A tyrosine sits on a loop of our target, an archaeal HK97 gp10 family phage protein, next to a helical surface rich in charged side chains. Our binder, a nanobody, reaches across both.

Here is the target: MYNWEDRVFRYGRGKIMISAETFRDAYRIIKESARNGNYIYYSEVMDKLKRLGHRKINRGTIGGIVGEVSIMVANSTNPSVYPSAIVVKKNSIEPGKGFWGLDRGTNPPSMVPPDKRREALSEYQETVFSRVDEW

And here is the starting nanobody: QVQLQESGGGLVQPGGSLRLSCAASGRTDGILTMSWFRQAPGKEREFVATAYWDDGSIFYADSVQGRFTVSRDNAKNTVYLQMNSLKPEDTAVYYCAIVKLNDEGRPRFYWGQGTQVTVSS

A model of the two together, with the target as the first chain:
């Protein structure tokens, strides 16, 4: 029940437009993984989006795509849930650096000092799974 | 598949101590973290402590810092939570949880059944 919108991301002087449908499908992919109790790799989200026919899916754009999912969900949940917390680098339980730049919601990751991130990460991830029926 | 069993819960007076155990059995390879969470009635499950397997670092929620200590017995695949100076606010079901790689190489949470801790006069 989210109103996804097209977004333009800027990279230096260039622009990349990502469609509302891409964010909606990324949300559904992350939500399905969360319902099954699974973390999901960035590469898996990219592969699934490509199989659905989405364009401009690459290492340069995927962080923004999953970040937008978290912004939308965090603004609509209280306390905020950040689904991209479970989108992780291969062979790791850590999200990319972009996760710690998220600045929306009631408990934004951007407010967590670098030396506290491992401490905070466990709760961000657990709430994605435990509150999956709320987001 | 991995199985987690908590034990050591019970009824204790304020200021008392308890030691919780979490024994892992079955598929115990590929552990990335072990954590304690707790859930009081009518509240959301909350973080208590996490131990990271890669460097052995341990982190605690502010509400338990200095009162609770995590330790490991690698020979027995067991993690302990030593709880001292217990308060009524510590009353909850305590869950052991691990994140480990599943058979597909993907991290996944696995949860124990929980053990009740009640701190009451």
């Amino acid at each position: 029940m989210y109103n996804w919108e097209d977004r333009v991301f800027r990279y230096g002087r260039g622009k990349i437009m990502i469609s509302a449908e891409t964010f909606r499908d990324a949300y559904r992919i992350i939500k399905e993984s969360a319902r099954n109790g699974n973390y999901i790799y960035y590469s898996e989200v990219m592969d699934k989006l490509k199989r659905l026919g989405h364009r401009k899916i690459n290492r340069g754009t995927i962080g923004g795509i999953v970040g937008e999912v978290s912004i939308m969900v965090a603004n609509s949940t209280n306390p905020s849930v950040y689904p991209s917390a479970i989108v992780v680098k291969k062979n790791s339980i850590e999200p990319g650096k972009g996760f710690w730049g998220l600045d929306r919601g009631t408990n934004p990751p951007s407010m967590v000092p670098p030396d506290k991130r491992r401490e905070a990460l466990s709760e961000y991830q657990e709430t994605v799974f435990s509150r999956v029926d709320e987001w | 598949q991995v199985q987690l069993q908590e034990s050591g819960g019970g009824l204790v007076q304020p200021g008392g101590s308890l030691r919780l155990s979490c024994a892992a059995s079955g598929r115990t390879d590929g552990i990335l973290t072990m954590s304690w969470f707790r859930q009081a009635p009518g509240k959301e499950r909350e973080f208590v402590a996490t131990a990271y397997w890669d460097d052995g670092s341990i982190f605690y929620a502010d509400s338990v810092q200095g009162r609770f200590t995590v330790s490991r017995d690698n020979a027995k695949n067991t993690v302990y939570l030593q709880m001292n100076s217990l308060k009524p606010e510590d009353t909850a079901v305590y869950y052991c949880a691990i994140v480990k790689l599943n058979d597909e190489g993907r991290p996944r949470f696995y949860w124990g059944q929980g053990t009740q801790v009640t701190v009451s006069s």

Every structure and outcome you will meet is a computer's prediction, with nothing measured at the bench. Residues are numbered sequentially along each chain, not by an antibody scheme.

That tyrosine is the target's Tyr39. The binder's CDR3 loop runs alongside it, while CDR2 and the framework cover the target from Arg118 to Arg131.

We begin in CDR1, changing threonine 33 to serine, and predicted affinity holds steady. Either residue only grazes the target's Ile93, so the missing methyl group seems to matter little. We keep the starting design.

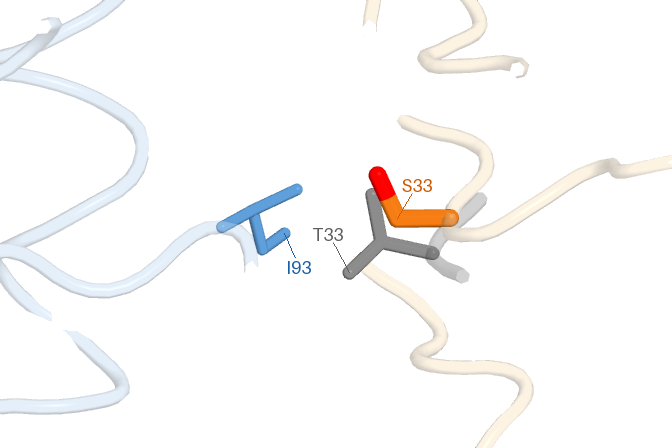
Threonine 33 to serine beside the target's Ile93, with the old side chain gray, the new one orange and the target's residues blue. Each close-up shows one of several predicted models, with close polar atoms joined by dashes; a bond that most other predictions lack is treated as absent in the text.

In CDR3, take arginine 108 to leucine. Predicted affinity falls sharply. The arginine hydrogen-bonds to the target's Asn38 and to the backbone of Asn36. Leucine's side chain can do neither, which may be why this variant cannot be placed reliably on the target.

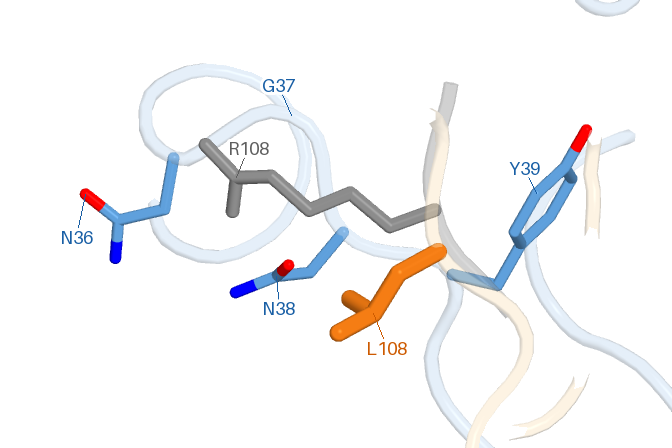
Arginine 108 to leucine, by the target's loop from Asn36 to Tyr39.

The next variant combines leucine 32 to phenylalanine, serine 57 to leucine and arginine 108 to aspartate. It is expected to be a much weaker binder. The original residues respectively lean on the target's Ile93, brush Arg118 and bond to Asn36 and Asn38. With no dependable structure for their replacements, we cannot divide the blame.

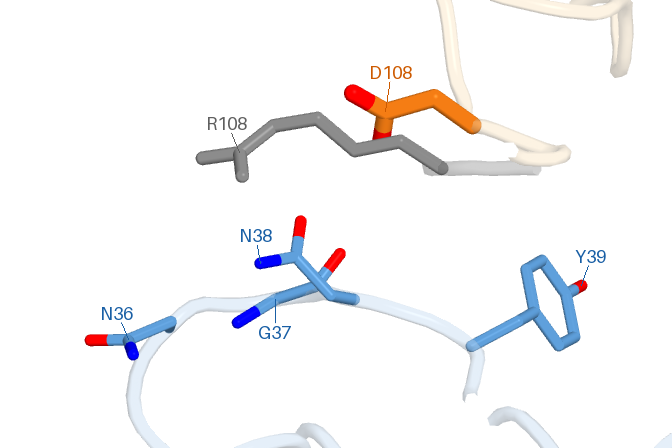
Arginine 108 to aspartate, with the target's Asn36, Gly37, Asn38 and Tyr39.

Changing aspartate 55 to valine leaves predicted affinity about level. This CDR2 position gives up its salt bridge to the target's Arg118, as does its neighbour Asp54. Those bridges apparently add little, perhaps because water competes for the charges.

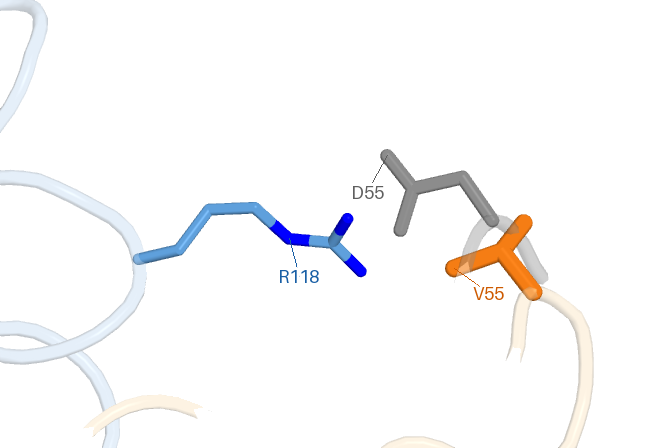
Aspartate 55 to valine, near the target's Arg118.

With arginine 108 to isoleucine, predicted affinity falls. Again a hydrocarbon replaces the group that bonds to the target's Asn36 and Asn38, and the nanobody's placement becomes uncertain.

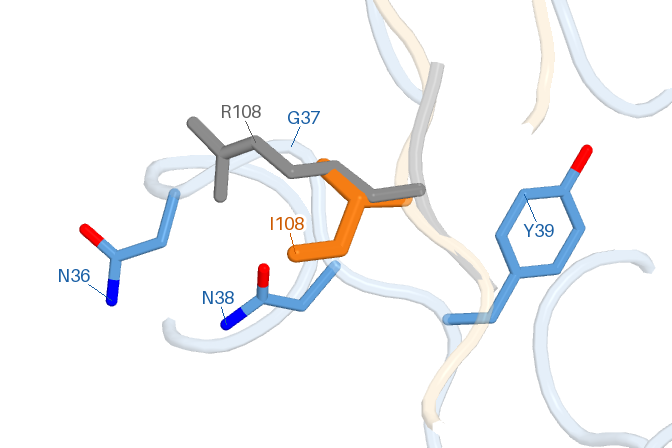
Arginine 108 to isoleucine, facing the target's Asn36 through Tyr39.

What about tyrosine 52 to glutamine? Expected binding is much the same. The tyrosine lies against the target's Ile93 and Arg118 and bonds to the Arg118 backbone, whereas glutamine hardly reaches Arg118. The contacts do not explain why that loss is tolerated.

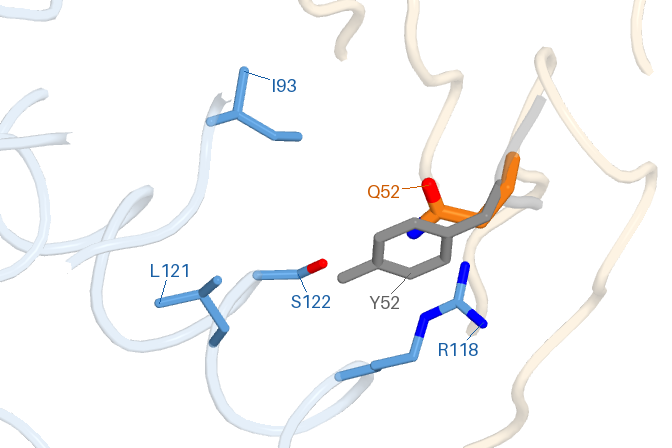
Tyrosine 52 to glutamine, among the target's Ile93, Arg118, Leu121 and Ser122.

Now arginine 108 to tyrosine, which is expected to make a far weaker binder. No trustworthy arrangement of the complex emerges. Tyrosine can donate a hydrogen bond, so the target's Asn36 and Asn38 may need something more particular, such as arginine's flexible reach and broad, charged tip.

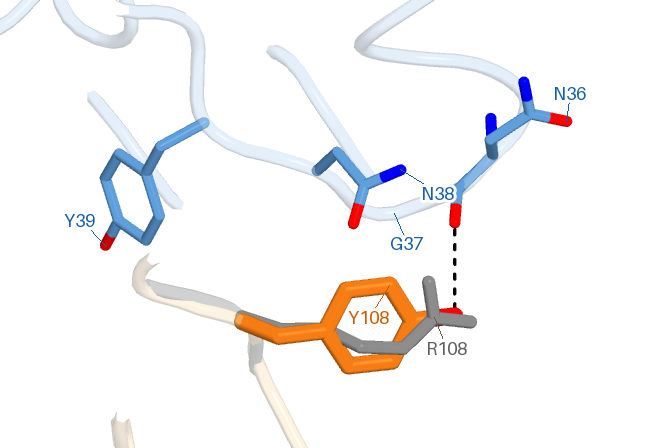
Arginine 108 to tyrosine, alongside the target's Asn36 to Tyr39.

Elsewhere in CDR3, we change leucine 101 to phenylalanine, and predicted affinity rises. Leucine only skims the target's Tyr41, while the ring settles against Asn91. That added surface plausibly explains the gain, even though the binder's Leu32 eases away from the target's Ile93. This becomes the best design so far.

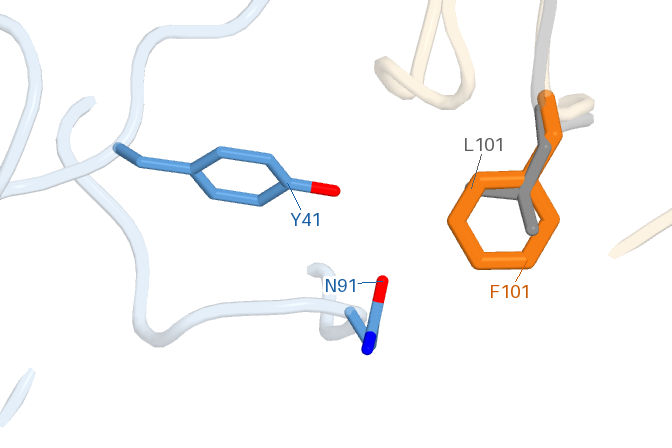
Leucine 101 to phenylalanine, with the target's Tyr41 and Asn91.

Onto it go phenylalanine 59 to tyrosine, asparagine 102 to phenylalanine and phenylalanine 109 to tryptophan. Predicted affinity drops steeply. Position 59 still rests on the target's Arg118 and Glu119, and position 102 loses a faint contact with Asn38. Tryptophan adds contact with the target's Glu126 and a hydrogen bond to Tyr39, but loses the backbone bond that Phe109 makes to Gly37. Its bulk may disturb that pairing, though no swap is isolated here.

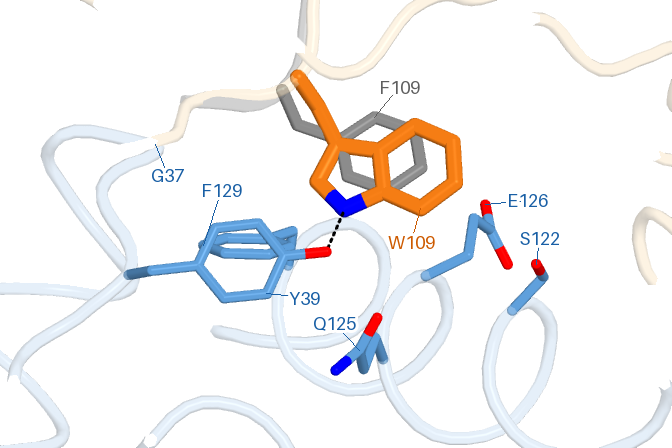
Phenylalanine 109 to tryptophan, amid the target's Gly37, Tyr39, Glu126 and Phe129.

Proline 107 to tryptophan gives what is expected to be a much weaker binder. Proline nestles among the target's Tyr39, Tyr41 and Ile93, and bonds backbone to backbone with Tyr39. The variant has no convincing fit, suggesting that the small, rigid ring both fills this spot and shapes CDR3.

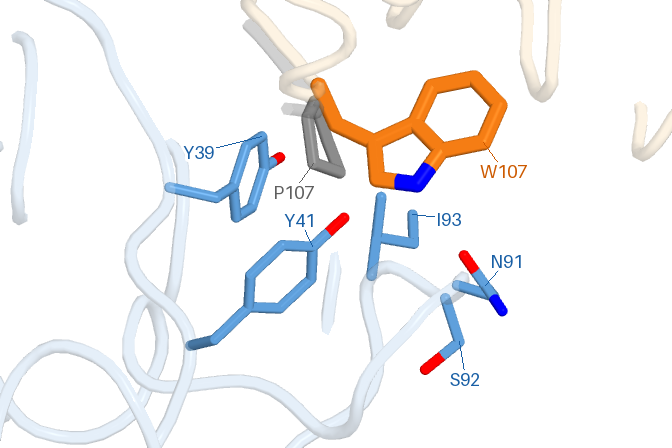
Proline 107 to tryptophan, by the target's Tyr39, Tyr41 and Ile93.

Next comes phenylalanine 101 to glutamine, with little change in predicted affinity. Contact with the target's Asn91 disappears, while the binder's Glu44 and Arg108 pick up contacts with the target's Pro79 and Gly37. These may compensate, but touching Asn91 cannot be the whole story of this position. Phe101 stays.

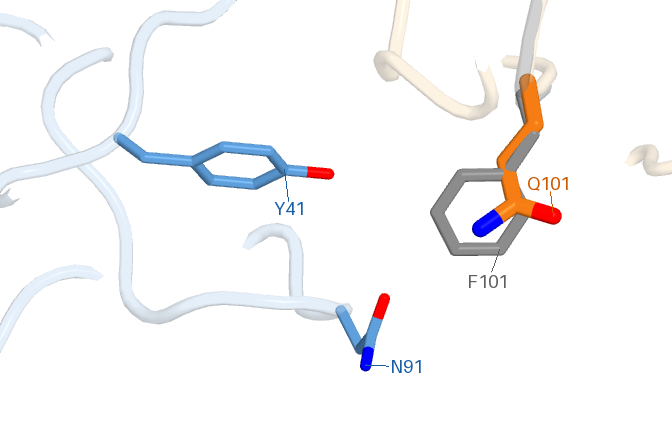
Phenylalanine 101 to glutamine, near the target's Tyr41 and Asn91.

When we swap phenylalanine 109 to threonine, predicted affinity falls a long way. The ring presses against the target's Tyr39 and Phe129. Short, polar threonine scarcely meets either, and the backbone bond to Gly37 goes too.

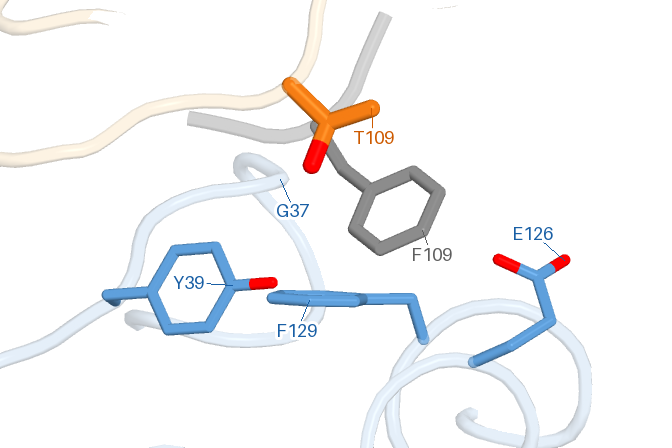
Phenylalanine 109 to threonine, with the target's Gry37, Tyr39, Glu126 and Phe129.

Try phenylalanine 109 to leucine, and the variant is expected to be a stronger binder. Leucine gives up close contact with the target's Tyr39 but keeps both Phe129 and the backbone bond to Gly37. Since the tryptophan and threonine variants both lose that bond, a reasonable inference is that this spot favors a hydrophobic group sized to let the backbones pair. Leu109 joins Phe101 in the best design so far.

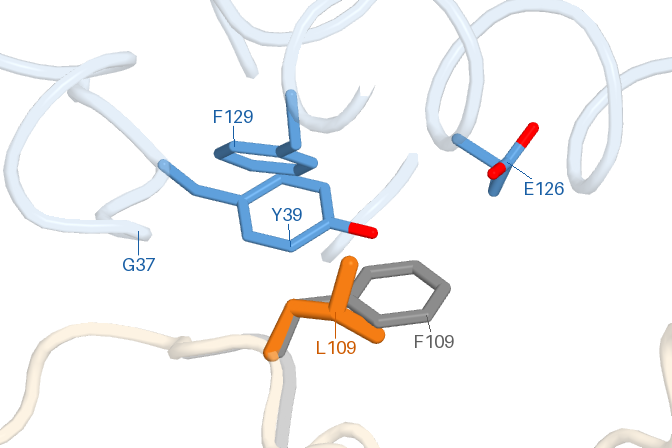
Phenylalanine 109 to leucine, among the target's Gly37, Tyr39, Glu126 and Phe129.

Now we combine threonine 33 to glutamine, tyrosine 52 to leucine and valine 99 to arginine. Predicted affinity falls heavily. Beforehand, these positions respectively graze the target's Ile93, bond to Arg118 and sit against Tyr39; afterwards, the geometry is too uncertain to read. A long, charged arginine may fit poorly in valine's place, but the other swaps could contribute.

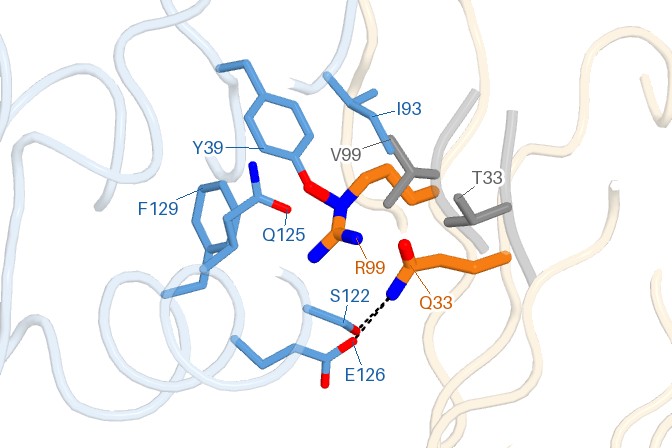
Valine 99 to arginine and threonine 33 to glutamine, near the target's Tyr39, Ile93, Ser122 and Glu126.

Leucine 32 to phenylalanine, this time alone, is expected to weaken binding greatly. The ring makes fuller contact with the target's Ile93, and the binder's Phe101 gains contacts too. However, the binder's Thr50 loses its hydrogen bond to the target's Ser122, and Arg106 comes away from the target's Asn38. Those losses may matter, although they do not clearly explain so large a fall.

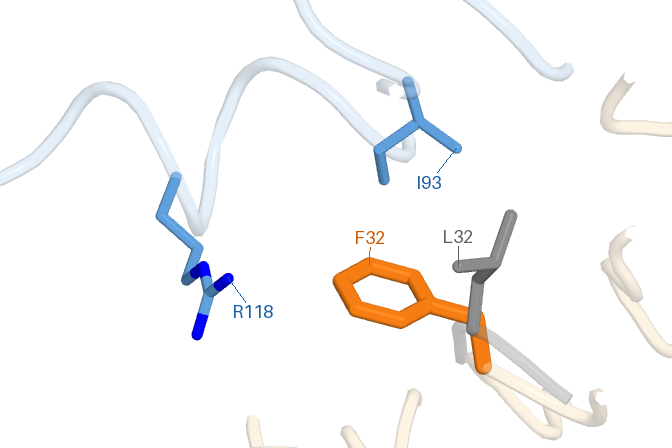
Leucine 32 to phenylalanine, beside the target's Ile93 and Arg118.

Consider serine 35 to proline, tyrosine 52 to arginine and phenylalanine 59 to leucine together. Predicted affinity rises, and the nanobody shifts on the target. Position 35 trades a glancing contact with the target's Ser122 for a seat against Glu126. Position 59 moves from the target's Arg118 and Glu119 to Glu123. The new arginine keeps tyrosine's bond to the backbone of the target's Arg118, despite their like charges, and adds one to Ser122. The binder's Thr33 and Thr50 now hydrogen-bond to the target's Glu126. A better fit along the helix may be the reason, but no single swap can claim it. All three are kept.

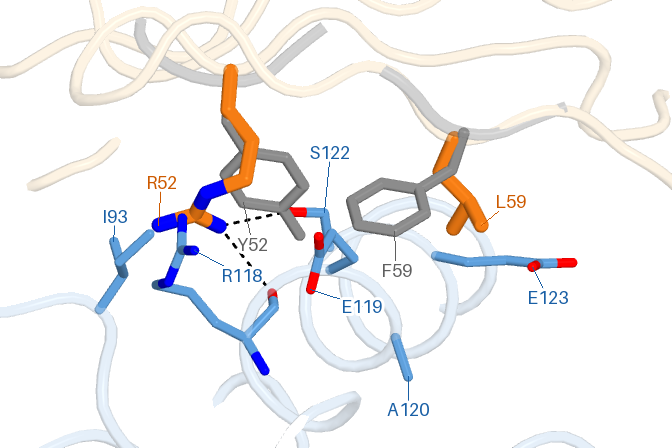
Tyrosine 52 to arginine and phenylalanine 59 to leucine, with the old binder laid onto the new pose, by the target's Arg118, Glu119, Ser122 and Glu123.

That variant is our best overall, carrying Pro35, Arg52, Leu59, Phe101 and Leu109. It is expected to be a much stronger binder than the start, and its interface is modelled with confidence.

Here is its sequence: QVQLQESGGGLVQPGGSLRLSCAASGRTDGILTMPWFRQAPGKEREFVATARWDDGSILYADSVQGRFTVSRDNAKNTVYLQMNSLKPEDTAVYYCAIVKFNDEGRPRLYWGQGTQVTVSS

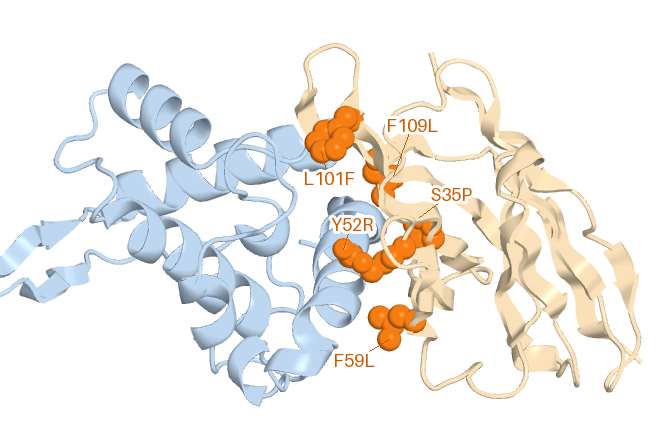
The whole final complex, with the target pale blue, the binder pale orange and the side chains that differ from the start as orange spheres.

So what does this target want? The predictions favor a CDR3 whose backbone pairs with the target's Gly37 and Tyr39. On the binder, that means compact proline at 107, hydrogen-bonding arginine at 108 and a medium-sized hydrophobic residue, here leucine, at 109. Phenylalanine or glutamine serves at 101.

Along the target's helix, they favor the binder's Pro35, Arg52 and Leu59 as a set, with threonines bonding to the target's Glu126 and framework aromatics covering Glu123 to Ser130. The salt bridge from binder position 55 looks dispensable, at least in the starting design.

They argue against leucine, isoleucine or tyrosine at binder position 108, tryptophan at 107, threonine at 109 and phenylalanine at 32, even where a larger side chain offers more contact.